The chemical problem at this site was to cover a greasy, largely helical surface with charged residues scattered around it. The target was a BlaI/MecI/CopY family transcriptional regulator from Eubacteriales, possibly a single domain of it, and the binder was a 71-residue miniprotein with three helices. All structures were computed, and the effect of each sequence change was inferred from those predictions, not measured.

Target sequence: MERKKTRLNESEMKVMQIIWNAGHPITGQQVLGQITEQYKGSWHPRTIYPLMRKLSEKGMIRDVGSARVGKVYARQFLPAISRPEYMALRIMETLPEAELPQFLSYFSY

Starting binder, the initial parent sequence: MTPLEALKELIDRLGSELPGEYTPSDLLKIAIAVLERIRERGPDSVPDERVDAALDRARRLAAEREREARQ

Predicted structure:
Amino acid sequence: MERKKTRLNESEMKVMQIIWNAGHPITGQQVLGQITEQYKGSWHPRTIYPLMRKLSEKGMIRDVGSARVGKVYARQFLPAISRPEYMALRIMETLPEAELPQFLSYFSY
Amino acid sequence: MTPLEALKELIDRLGSELPGEYTPSDLLKIAIAVLERIRERGPDSVPDERVDAALDRARRLAAEREREARQ
């Protein structure tokens, strides 16, 4: 399966937390502003836009069109994978096949 | 072990990769996503009927907790 494609490094995870928590389509400039407020570190457009491009290539976010921001248009993004779905992918990488029957039994009647 | 305890243990195996605290409702959403993943791409040794039964149970538990939270 594509586990290496979906594994996120620390910076990618921080961007995804912003995008998952946004609750609406979000631009790169909005991500930069919110991540700078929420997390320590030196955040810069030269860092944020490549991160978002990599997340899009990994299938974590999707381009949903452009929106007017002041006098220009900016691309907007939504999560392509929800936070629970991402966690499920990560859990499936650690959950051995032999443990599946036991996991299912926790949800038995 | 309860379903929520089992899921919490699996999340703990992931360590700091998935930071934060998870409510029981969050854990059940994750459990449902795991079960859906098993249904799609799980091994042939786990019958679809068993996965579907677990999904039904997990969804009912999630609905019950949402109802209790509203009251």
């Amino acid at each position: 399966m594509e586990r290496k494609k979906t594994r996120l490094n620390e910076s990618e995870m921080k961007v995804m937390q912003i995008i998952w928590n946004a609750g609406h389509p979000i631009t790169g400039q909005q991500v930069l502003g919110q991540i700078t407020e929420q997390y320590k570190g030196s955040w810069h457009p030269r860092t944020i836009y490549p991160l978002m491009r990599k997340l899009s290539e990994k299938g974590m976010i999707r381009d949903v069109g452009s929106a007017r921001v002041g006098k220009v248009y900016a691309r907007q993004f939504l999560p392509a994978i929800s936070r629970p779905e991402y966690m499920a992918l990560r859990i499936m990488e650690t959950l051995p096949e032999a443990e599946l029957p036991q996991f299912l039994s926790y949800f038995s009647y | 072990m309860t379903p929520l305890e089992a899921l919490k243990e699996l999340i703990d195996r992931l360590g700091s990769e998935l930071p934060g605290e998870y409510t029981p409702s969050d854990l059940l959403k994750i459990a449902i996503a795991v079960l859906e993943r098993i249904r799609e791409r799980g091994p042939d040794s786990v019958p679809d009927e068993r996965v579907d039964a677990a999904l039904d149970r997990a969804r009912r538990l999630a609905a019950e907790r949402e109802r209790e939270a509203r009251q």

The first mutant changed the binder's Glu17 to Asp, Leu18 to Tyr and Ile38 to Arg. On the target, Glu17 had formed salt bridges with Arg7 and Arg90 and a hydrogen bond with Tyr86, Leu18 had touched Tyr86 and Met87, and Ile38 had met Met92, Leu100 and Phe103. Carrying these swaps, the binder was predicted to bind far more weakly than the parent sequence, and had no reliable placement. A charge in Ile38's hydrophobic niche was a plausible cause, though not an isolated one.

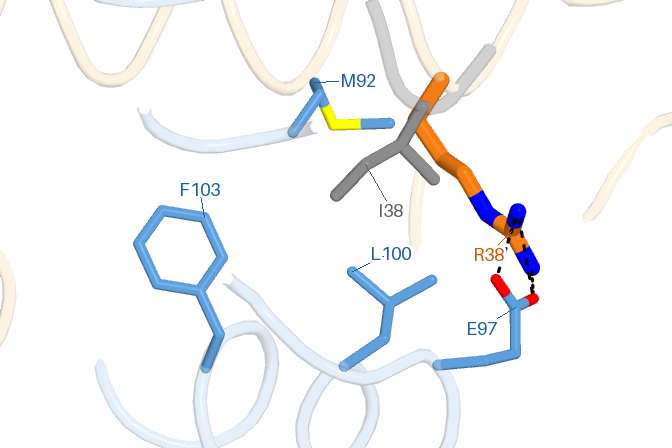
Binder Ile38 to Arg near target Met92, Glu97, Leu100 and Phe103, with the old side chain gray, the new one orange and target residues blue. Here and below, any dashes link polar atoms that lie close in one sampled model; the discussion ignores those that don't recur across predictions.

In helix 3 of the binder came Ala54 to Met and Arg57 to Tyr. Both old residues had touched the target's Phe107, and Arg57 also Tyr109. Here the swaps sharply lowered predicted binding, leaving no trustworthy pose. The bulkier pair may have crowded Phe107.

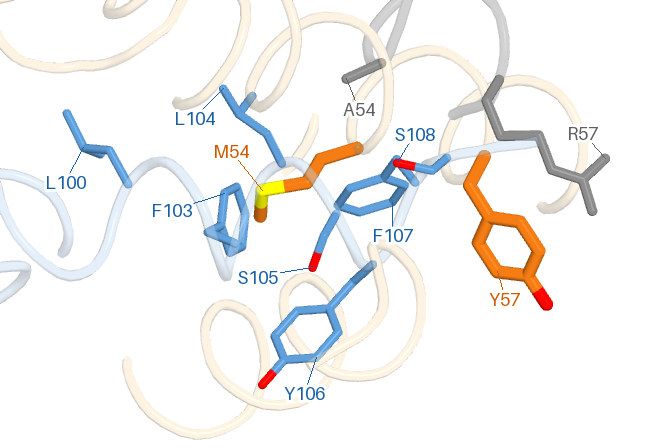
Binder Ala54 to Met and Arg57 to Tyr, laid onto the parent's pose, near target Leu104, Tyr106 and Phe107.

Another mutant combined Ile11 to Tyr, Ala33 to Trp and Val51 to Trp, one per binder helix. Ile11 had rested on the target's Met87 and Val51 on Leu104, while Ala33 had grazed Pro84, Glu85 and Ala88. These swaps greatly weakened predicted affinity, and the complex could not be modelled with confidence. Three large rings were probably more than the interface could accommodate.

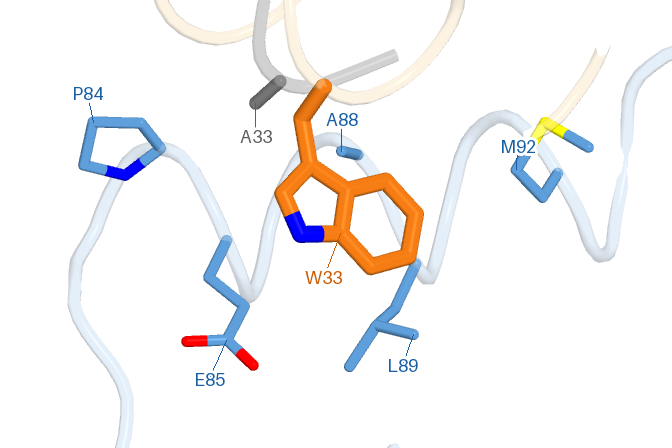
Binder Ala33 to Trp near target Pro84, Glu85 and Ala88.

Arg13 to Glu reversed a charge in binder helix 1 that had paired with the target's Glu99. With this modification, predicted affinity held about steady. Glu13 found no lasting partner, suggesting that the salt bridge had contributed little, as is common when water competes for the charges. The parent sequence was retained.

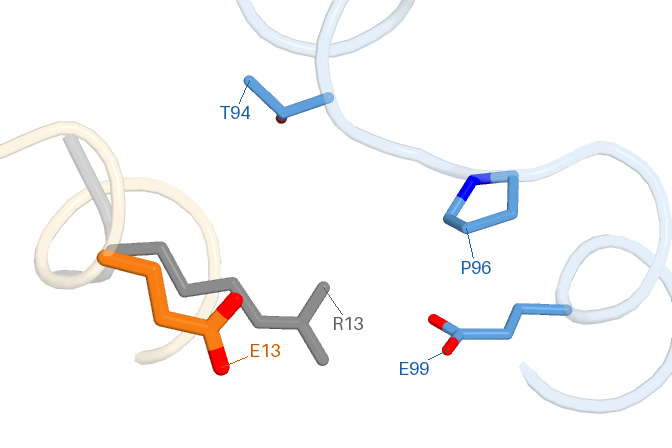
Binder Arg13 to Glu near target Thr94, Pro96 and Glu99.

Glu17 to Arg was paired with Arg60 to Ile. The binder's loop glutamate had engaged the target's Arg7, Tyr86 and Arg90, whereas Arg60 had no persistent contact. Carrying both, the binder was essentially unchanged in predicted binding, and neither was kept. Arg17 only brushed Arg90, Ile60 stayed clear, and binder Pro19 reached target Gln17. Glu17's polar network looked dispensable, although shifts elsewhere could have offset its loss.

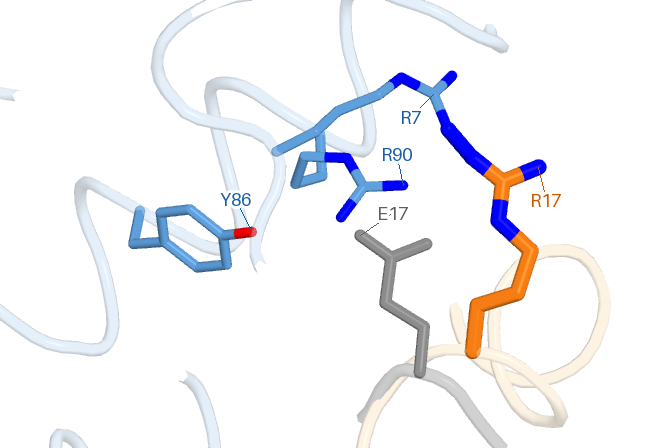
Binder Glu17 to Arg near target Arg7, Tyr86 and Arg90.

Asp56 to Val altered a helix 3 residue of the binder that had skimmed the target's Tyr109. Here the swap kept predicted binding about level and was not adopted. Val56 made no regular contact, so the position seemed too peripheral for a hydrophobic group to help.

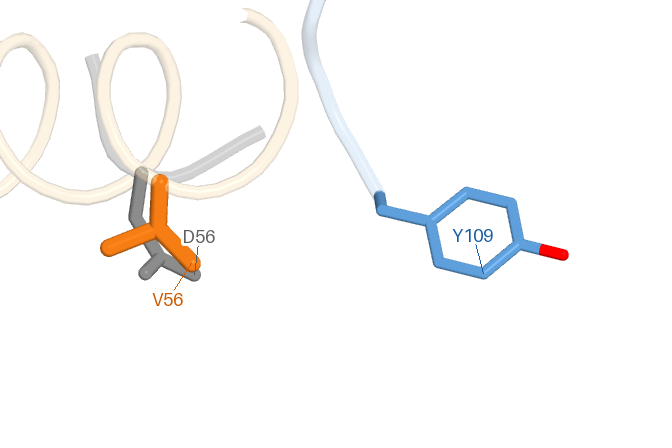
Binder Asp56 to Val near target Tyr109.

Ile30 to Phe came with Ala54 to Leu. In binder helix 2, Ile30 had sat against the target's Pro84 and Met87, and Ala54 had faced Phe107. The pair severely weakened predicted affinity, and no dependable pose emerged. Both swaps added bulk, and this second setback involving a larger residue 54 hinted at limited room there, without clearing Phe30.

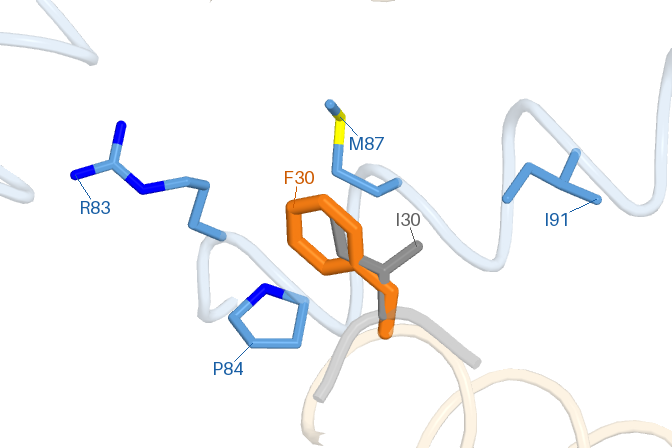
Binder Ile30 to Phe near target Arg83, Pro84, Met87 and Ile91.

The binder next received Ala6 to His, Arg41 to Glu and Ala58 to Ile. Ala6 had touched the target's Tyr106 and Ala58 its Phe107, while Arg41 had no steady partner. Through these swaps, predicted affinity scarcely moved, and the parent sequence stood. His6 and Ile58 kept the same aromatic neighbors and Glu41 stayed unengaged, though a few contacts lapsed elsewhere. Positions 6 and 58 apparently had room to spare.

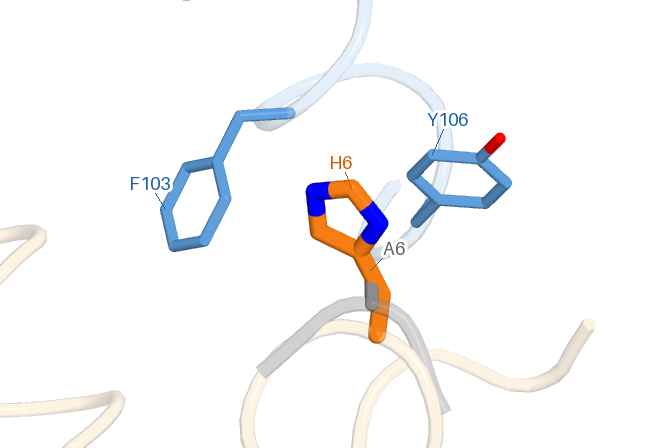
Binder Ala6 to His near target Phe103 and Tyr106.

Arg13 to Asp was combined with Ile38 to Arg, replacing the binder's partner for target Glu99 and its contact with Met92, Leu100 and Phe103. So altered, the binder was impaired in predicted binding. Asp13 was unengaged, and Arg38 bridged to the target's Glu97 and kept Leu100, but lost Met92 and Phe103. Since an acid at 13 had been tolerated, the likelier cost was trading hydrophobic packing for a salt bridge.

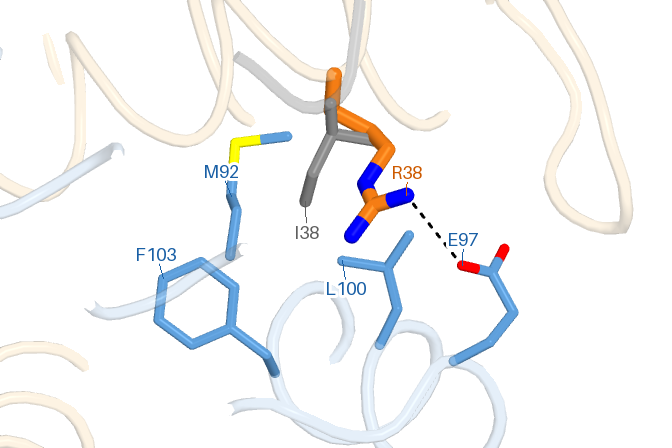
Binder Ile38 to Arg near target Met92, Glu97, Leu100 and Phe103.

Ala53 to Glu put a charge in binder helix 3, where alanine had lightly touched the target's Phe107 and Tyr109. Here predicted binding stayed about the same, and the swap was dropped. Glu53 touched both just as faintly, consistent with a position at the rim, although binder Arg50 lost its hold on target Pro101.

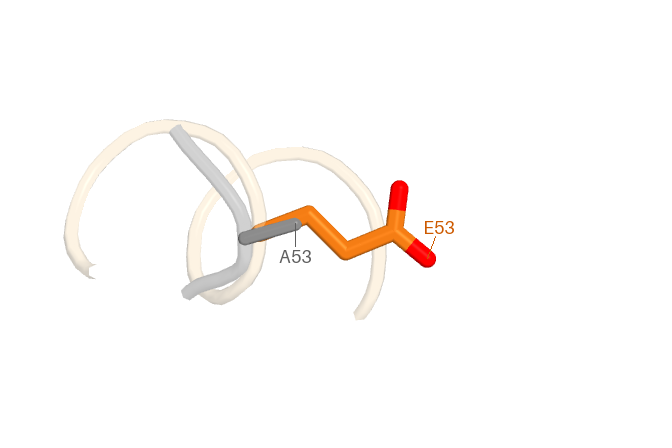
Binder Ala53 to Glu, with no target residue close enough to draw.

The following mutant joined Leu14 to Pro, Thr23 to Ser and Arg37 to Glu. The binder's Leu14 had leaned on target Arg90, and Arg37 on Leu89 and Met92, with Thr23 making no consistent contact. The set drastically weakened predicted affinity and left the docking uncertain. Proline lacks the amide hydrogen a helix needs and may have distorted helix 1, while glutamate at 37 offered less hydrocarbon for packing.

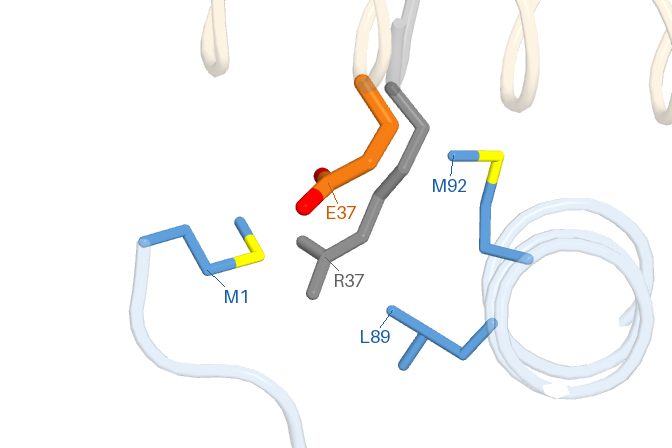
Binder Arg37 to Glu near target Met1, Leu89 and Met92.

Glu17 to Gln neutralized the binder's partner for target Arg7, Tyr86 and Arg90, and Leu28 to Thr changed a helix 2 residue without a steady contact. Under these swaps, predicted affinity remained much as it was, and neither was retained. Gln17 hydrogen bonded to Arg90 and Thr28 stayed off the target, again suggesting that position 17 needed no negative charge.

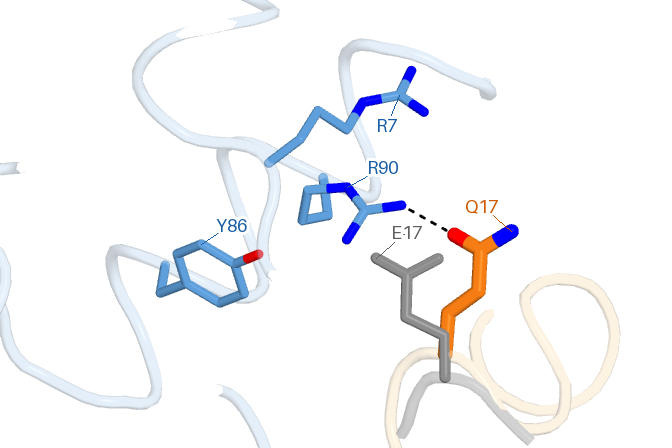
Binder Glu17 to Gln near target Arg7, Tyr86 and Arg90.

Arg37 to Phe and Val51 to Tyr introduced rings where the binder had touched the target's Leu89 and Met92, and its Leu104, respectively. Carrying them, the binder was poorer in predicted binding than the parent sequence. Both kept those contacts and Phe37 added Ala88, while binder Leu10 lost target Leu95. The contacts did not clearly explain the decline, though position 51 had again been enlarged.

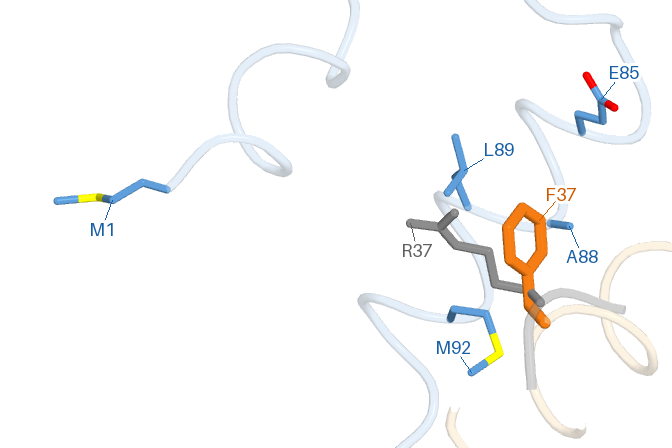
Binder Arg37 to Phe near target Ala88, Leu89 and Met92.

Leu4 to Ala was tried with Leu18 to Tyr. The binder's Leu4 had no lasting target contact, and Leu18, in the loop after helix 1, had met the target's Tyr86 and Met87. Here the swaps raised predicted binding, and this mutant became the parent sequence. Ala4 stayed unengaged, but Tyr18 lay against target Met13, Met87 and Arg90 and hydrogen bonded to Arg90, while binder Pro19 gained Met13, Lys14 and Tyr39. A ring with a polar tip plausibly suited this mix of methionines and arginine, though Tyr18 was never tested alone. Its presence in the first mutant now cast suspicion on its companions there.

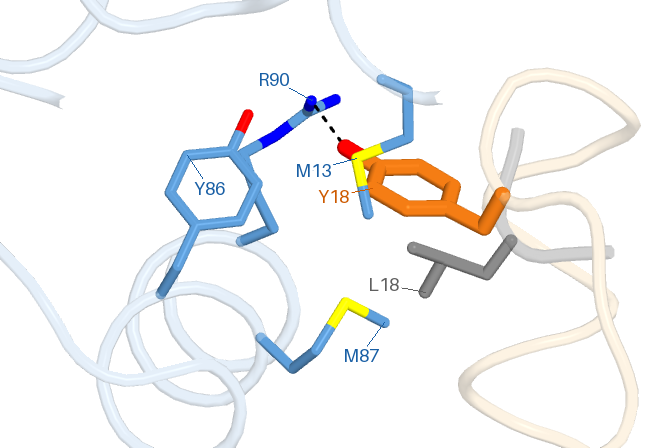
Binder Leu18 to Tyr near target Met13, Tyr86, Met87 and Arg90.

On that background came Val34 to Ile, Val51 to Leu and Arg57 to Gln. The binder's Val34 had nestled among target Ala88, Ile91 and Phe103, Val51 had grazed Leu104, and Arg57 had run along Phe107, Ser108 and Tyr109, hydrogen bonding to the Ser108 backbone. The trio greatly weakened predicted affinity. Ile34 added Met92 and Leu51 pressed on Leu104, but Gln57 kept only Phe107, and binder Ile38 lost Phe103. Overfilling may have eased the surfaces apart, or arginine's reach may have been missed.

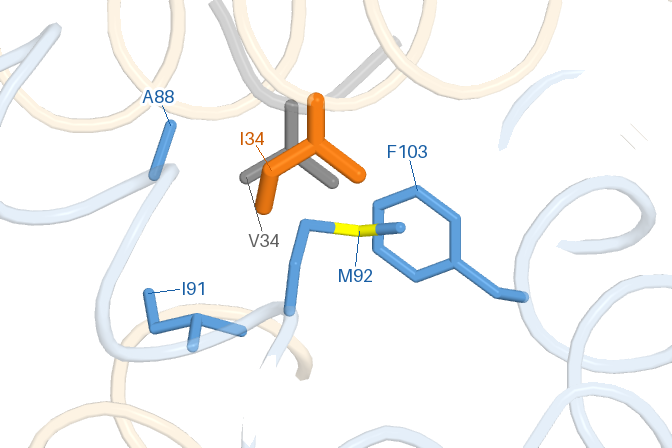
Binder Val34 to Ile near target Ala88, Ile91, Met92 and Phe103.

Pro3 to Ile accompanied Val34 to Glu. The binder's Pro3 had touched the target's Phe107, and Val34 its Ala88, Ile91 and Phe103. With these changes, predicted affinity fell steeply and no credible complex was found. Burying a carboxylate among nonpolar side chains was the likeliest cause, though Ile3 could have contributed.

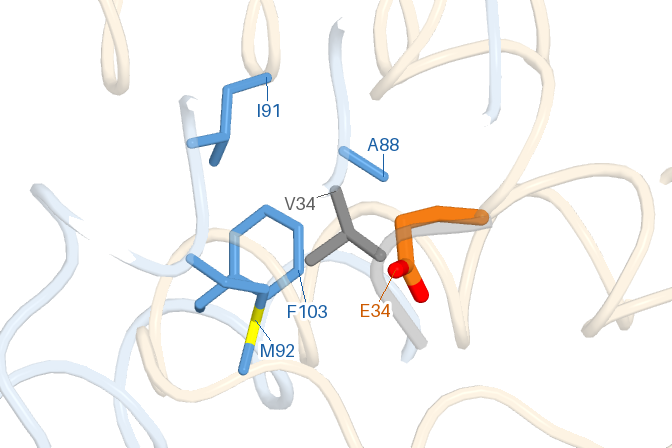
Binder Val34 to Glu, laid onto the parent's pose, near target Ala88, Ile91, Met92 and Phe103.

Ile38 to Arg was then paired with Ser45 to Glu. The binder's Ile38 had contacted target Met92, Leu100 and Phe103, and Ser45, in the following loop, had hydrogen bonded to Glu97. Bearing both, the binder was heavily impaired in predicted binding, with no settled pose. Arg38 had now featured in three losing mutants, and Glu45 may have added repulsion from Glu97.

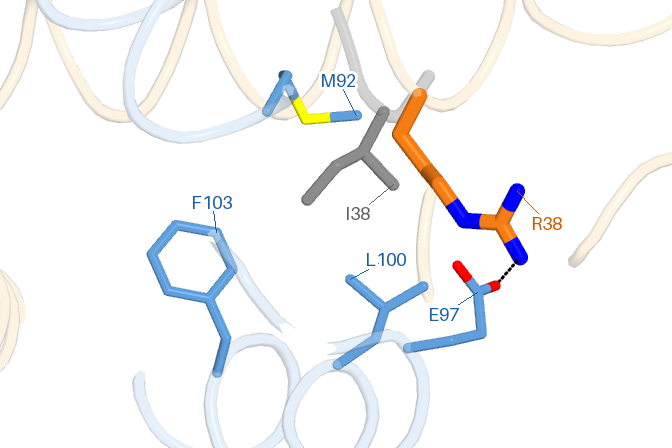
Binder Ile38 to Arg near target Met92, Glu97, Leu100 and Phe103.

Ile32 to Val removed one carbon from a binder helix 2 residue with no regular target contact. Here the swap raised predicted binding and was carried into the parent sequence. Val32 also stayed off the target, while binder Ala54 lost Phe107, and Asp56 and Arg57 lost hydrogen bonds to Tyr109 and Ser108. The contacts did not explain the gain; the binder's own helices may have settled differently.

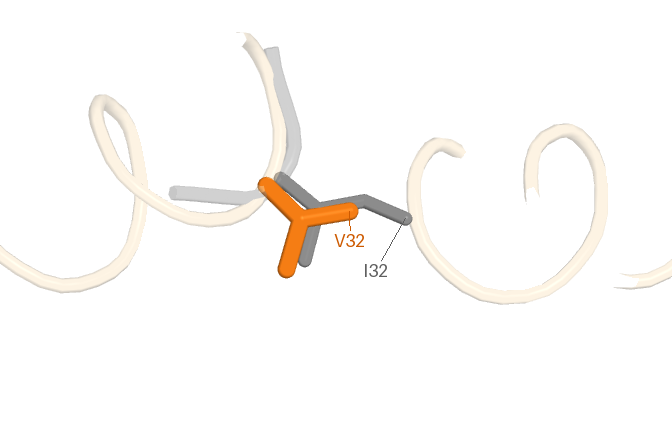
Binder Ile32 to Val, with no target residue close enough to draw.

Leu7 to Val, Leu14 to Ala and Pro19 to Ala trimmed binder helix 1 and its loop. On the target, Leu7 had touched Ile91 and Phe103, Leu14 had covered Arg90, Ile91 and Thr94, and Pro19 had met Met13 and Lys14, with a backbone hydrogen bond to Gln17. Together the swaps improved predicted affinity, and all were kept. Val7 and Ala19 made only glancing contacts and Ala14 retained just Arg90, but binder Ile11 gained Ile91 and Glu17 gained Glu10. Smaller side chains may have let the helix seat better, although no single swap could be credited.

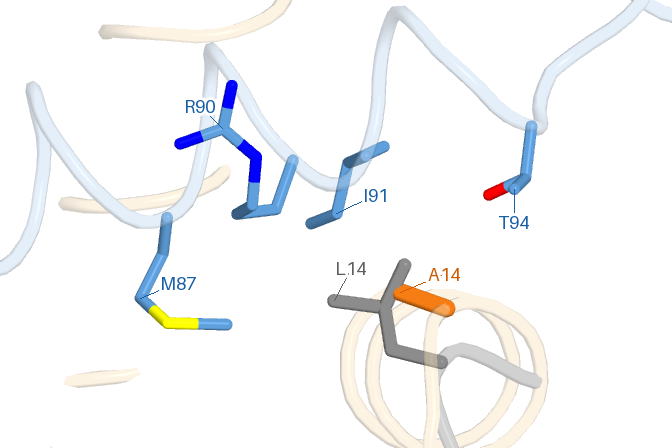
Binder Leu14 to Ala near target Met87, Arg90, Ile91 and Thr94.

That mutant was the best overall, with a confidently modelled interface and far better predicted binding than the start. It carried Leu4 to Ala, Leu7 to Val, Leu14 to Ala, Leu18 to Tyr, Pro19 to Ala and Ile32 to Val.

Final binder: MTPAEAVKELIDRAGSEYAGEYTPSDLLKIAVAVLERIRERGPDSVPDERVDAALDRARRLAAEREREARQ

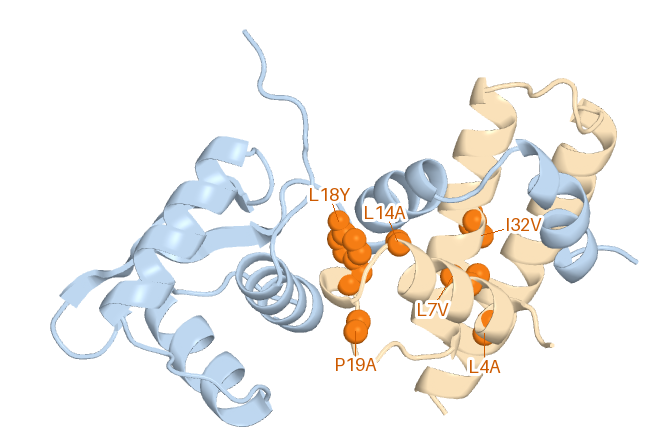
The final complex, with the target pale blue, the binder pale orange and side chains that differ from the start as orange spheres.

For this target, the predictions favored a close-fitting aliphatic center. The binder's Leu10, Ile11, Ile30, Val34, Leu35 and Ile38 covered the target's Met87, Ala88, Ile91, Met92, Leu100, Phe103 and Phe107. They also favored tyrosine at binder position 18, against target Met13, Tyr86, Met87 and Arg90, and smaller residues at 4, 7, 14, 19 and 32, of which only Val32 was tested alone. The long arginines at binder positions 37 and 57 lay along target Leu89 and Met92, and Phe107 and Tyr109, and every mutant replacing either did worse. Charges at binder positions 13 and 17 appeared negotiable, as did rim positions 53 and 56.

The predictions argued against charge at binder positions 34 and 38, proline at 14, and extra bulk at 30, 33, 34, 51 and 54, though all these warnings came from combined swaps. Overall, they favored a snug hydrophobic fit over larger side chains or new salt bridges.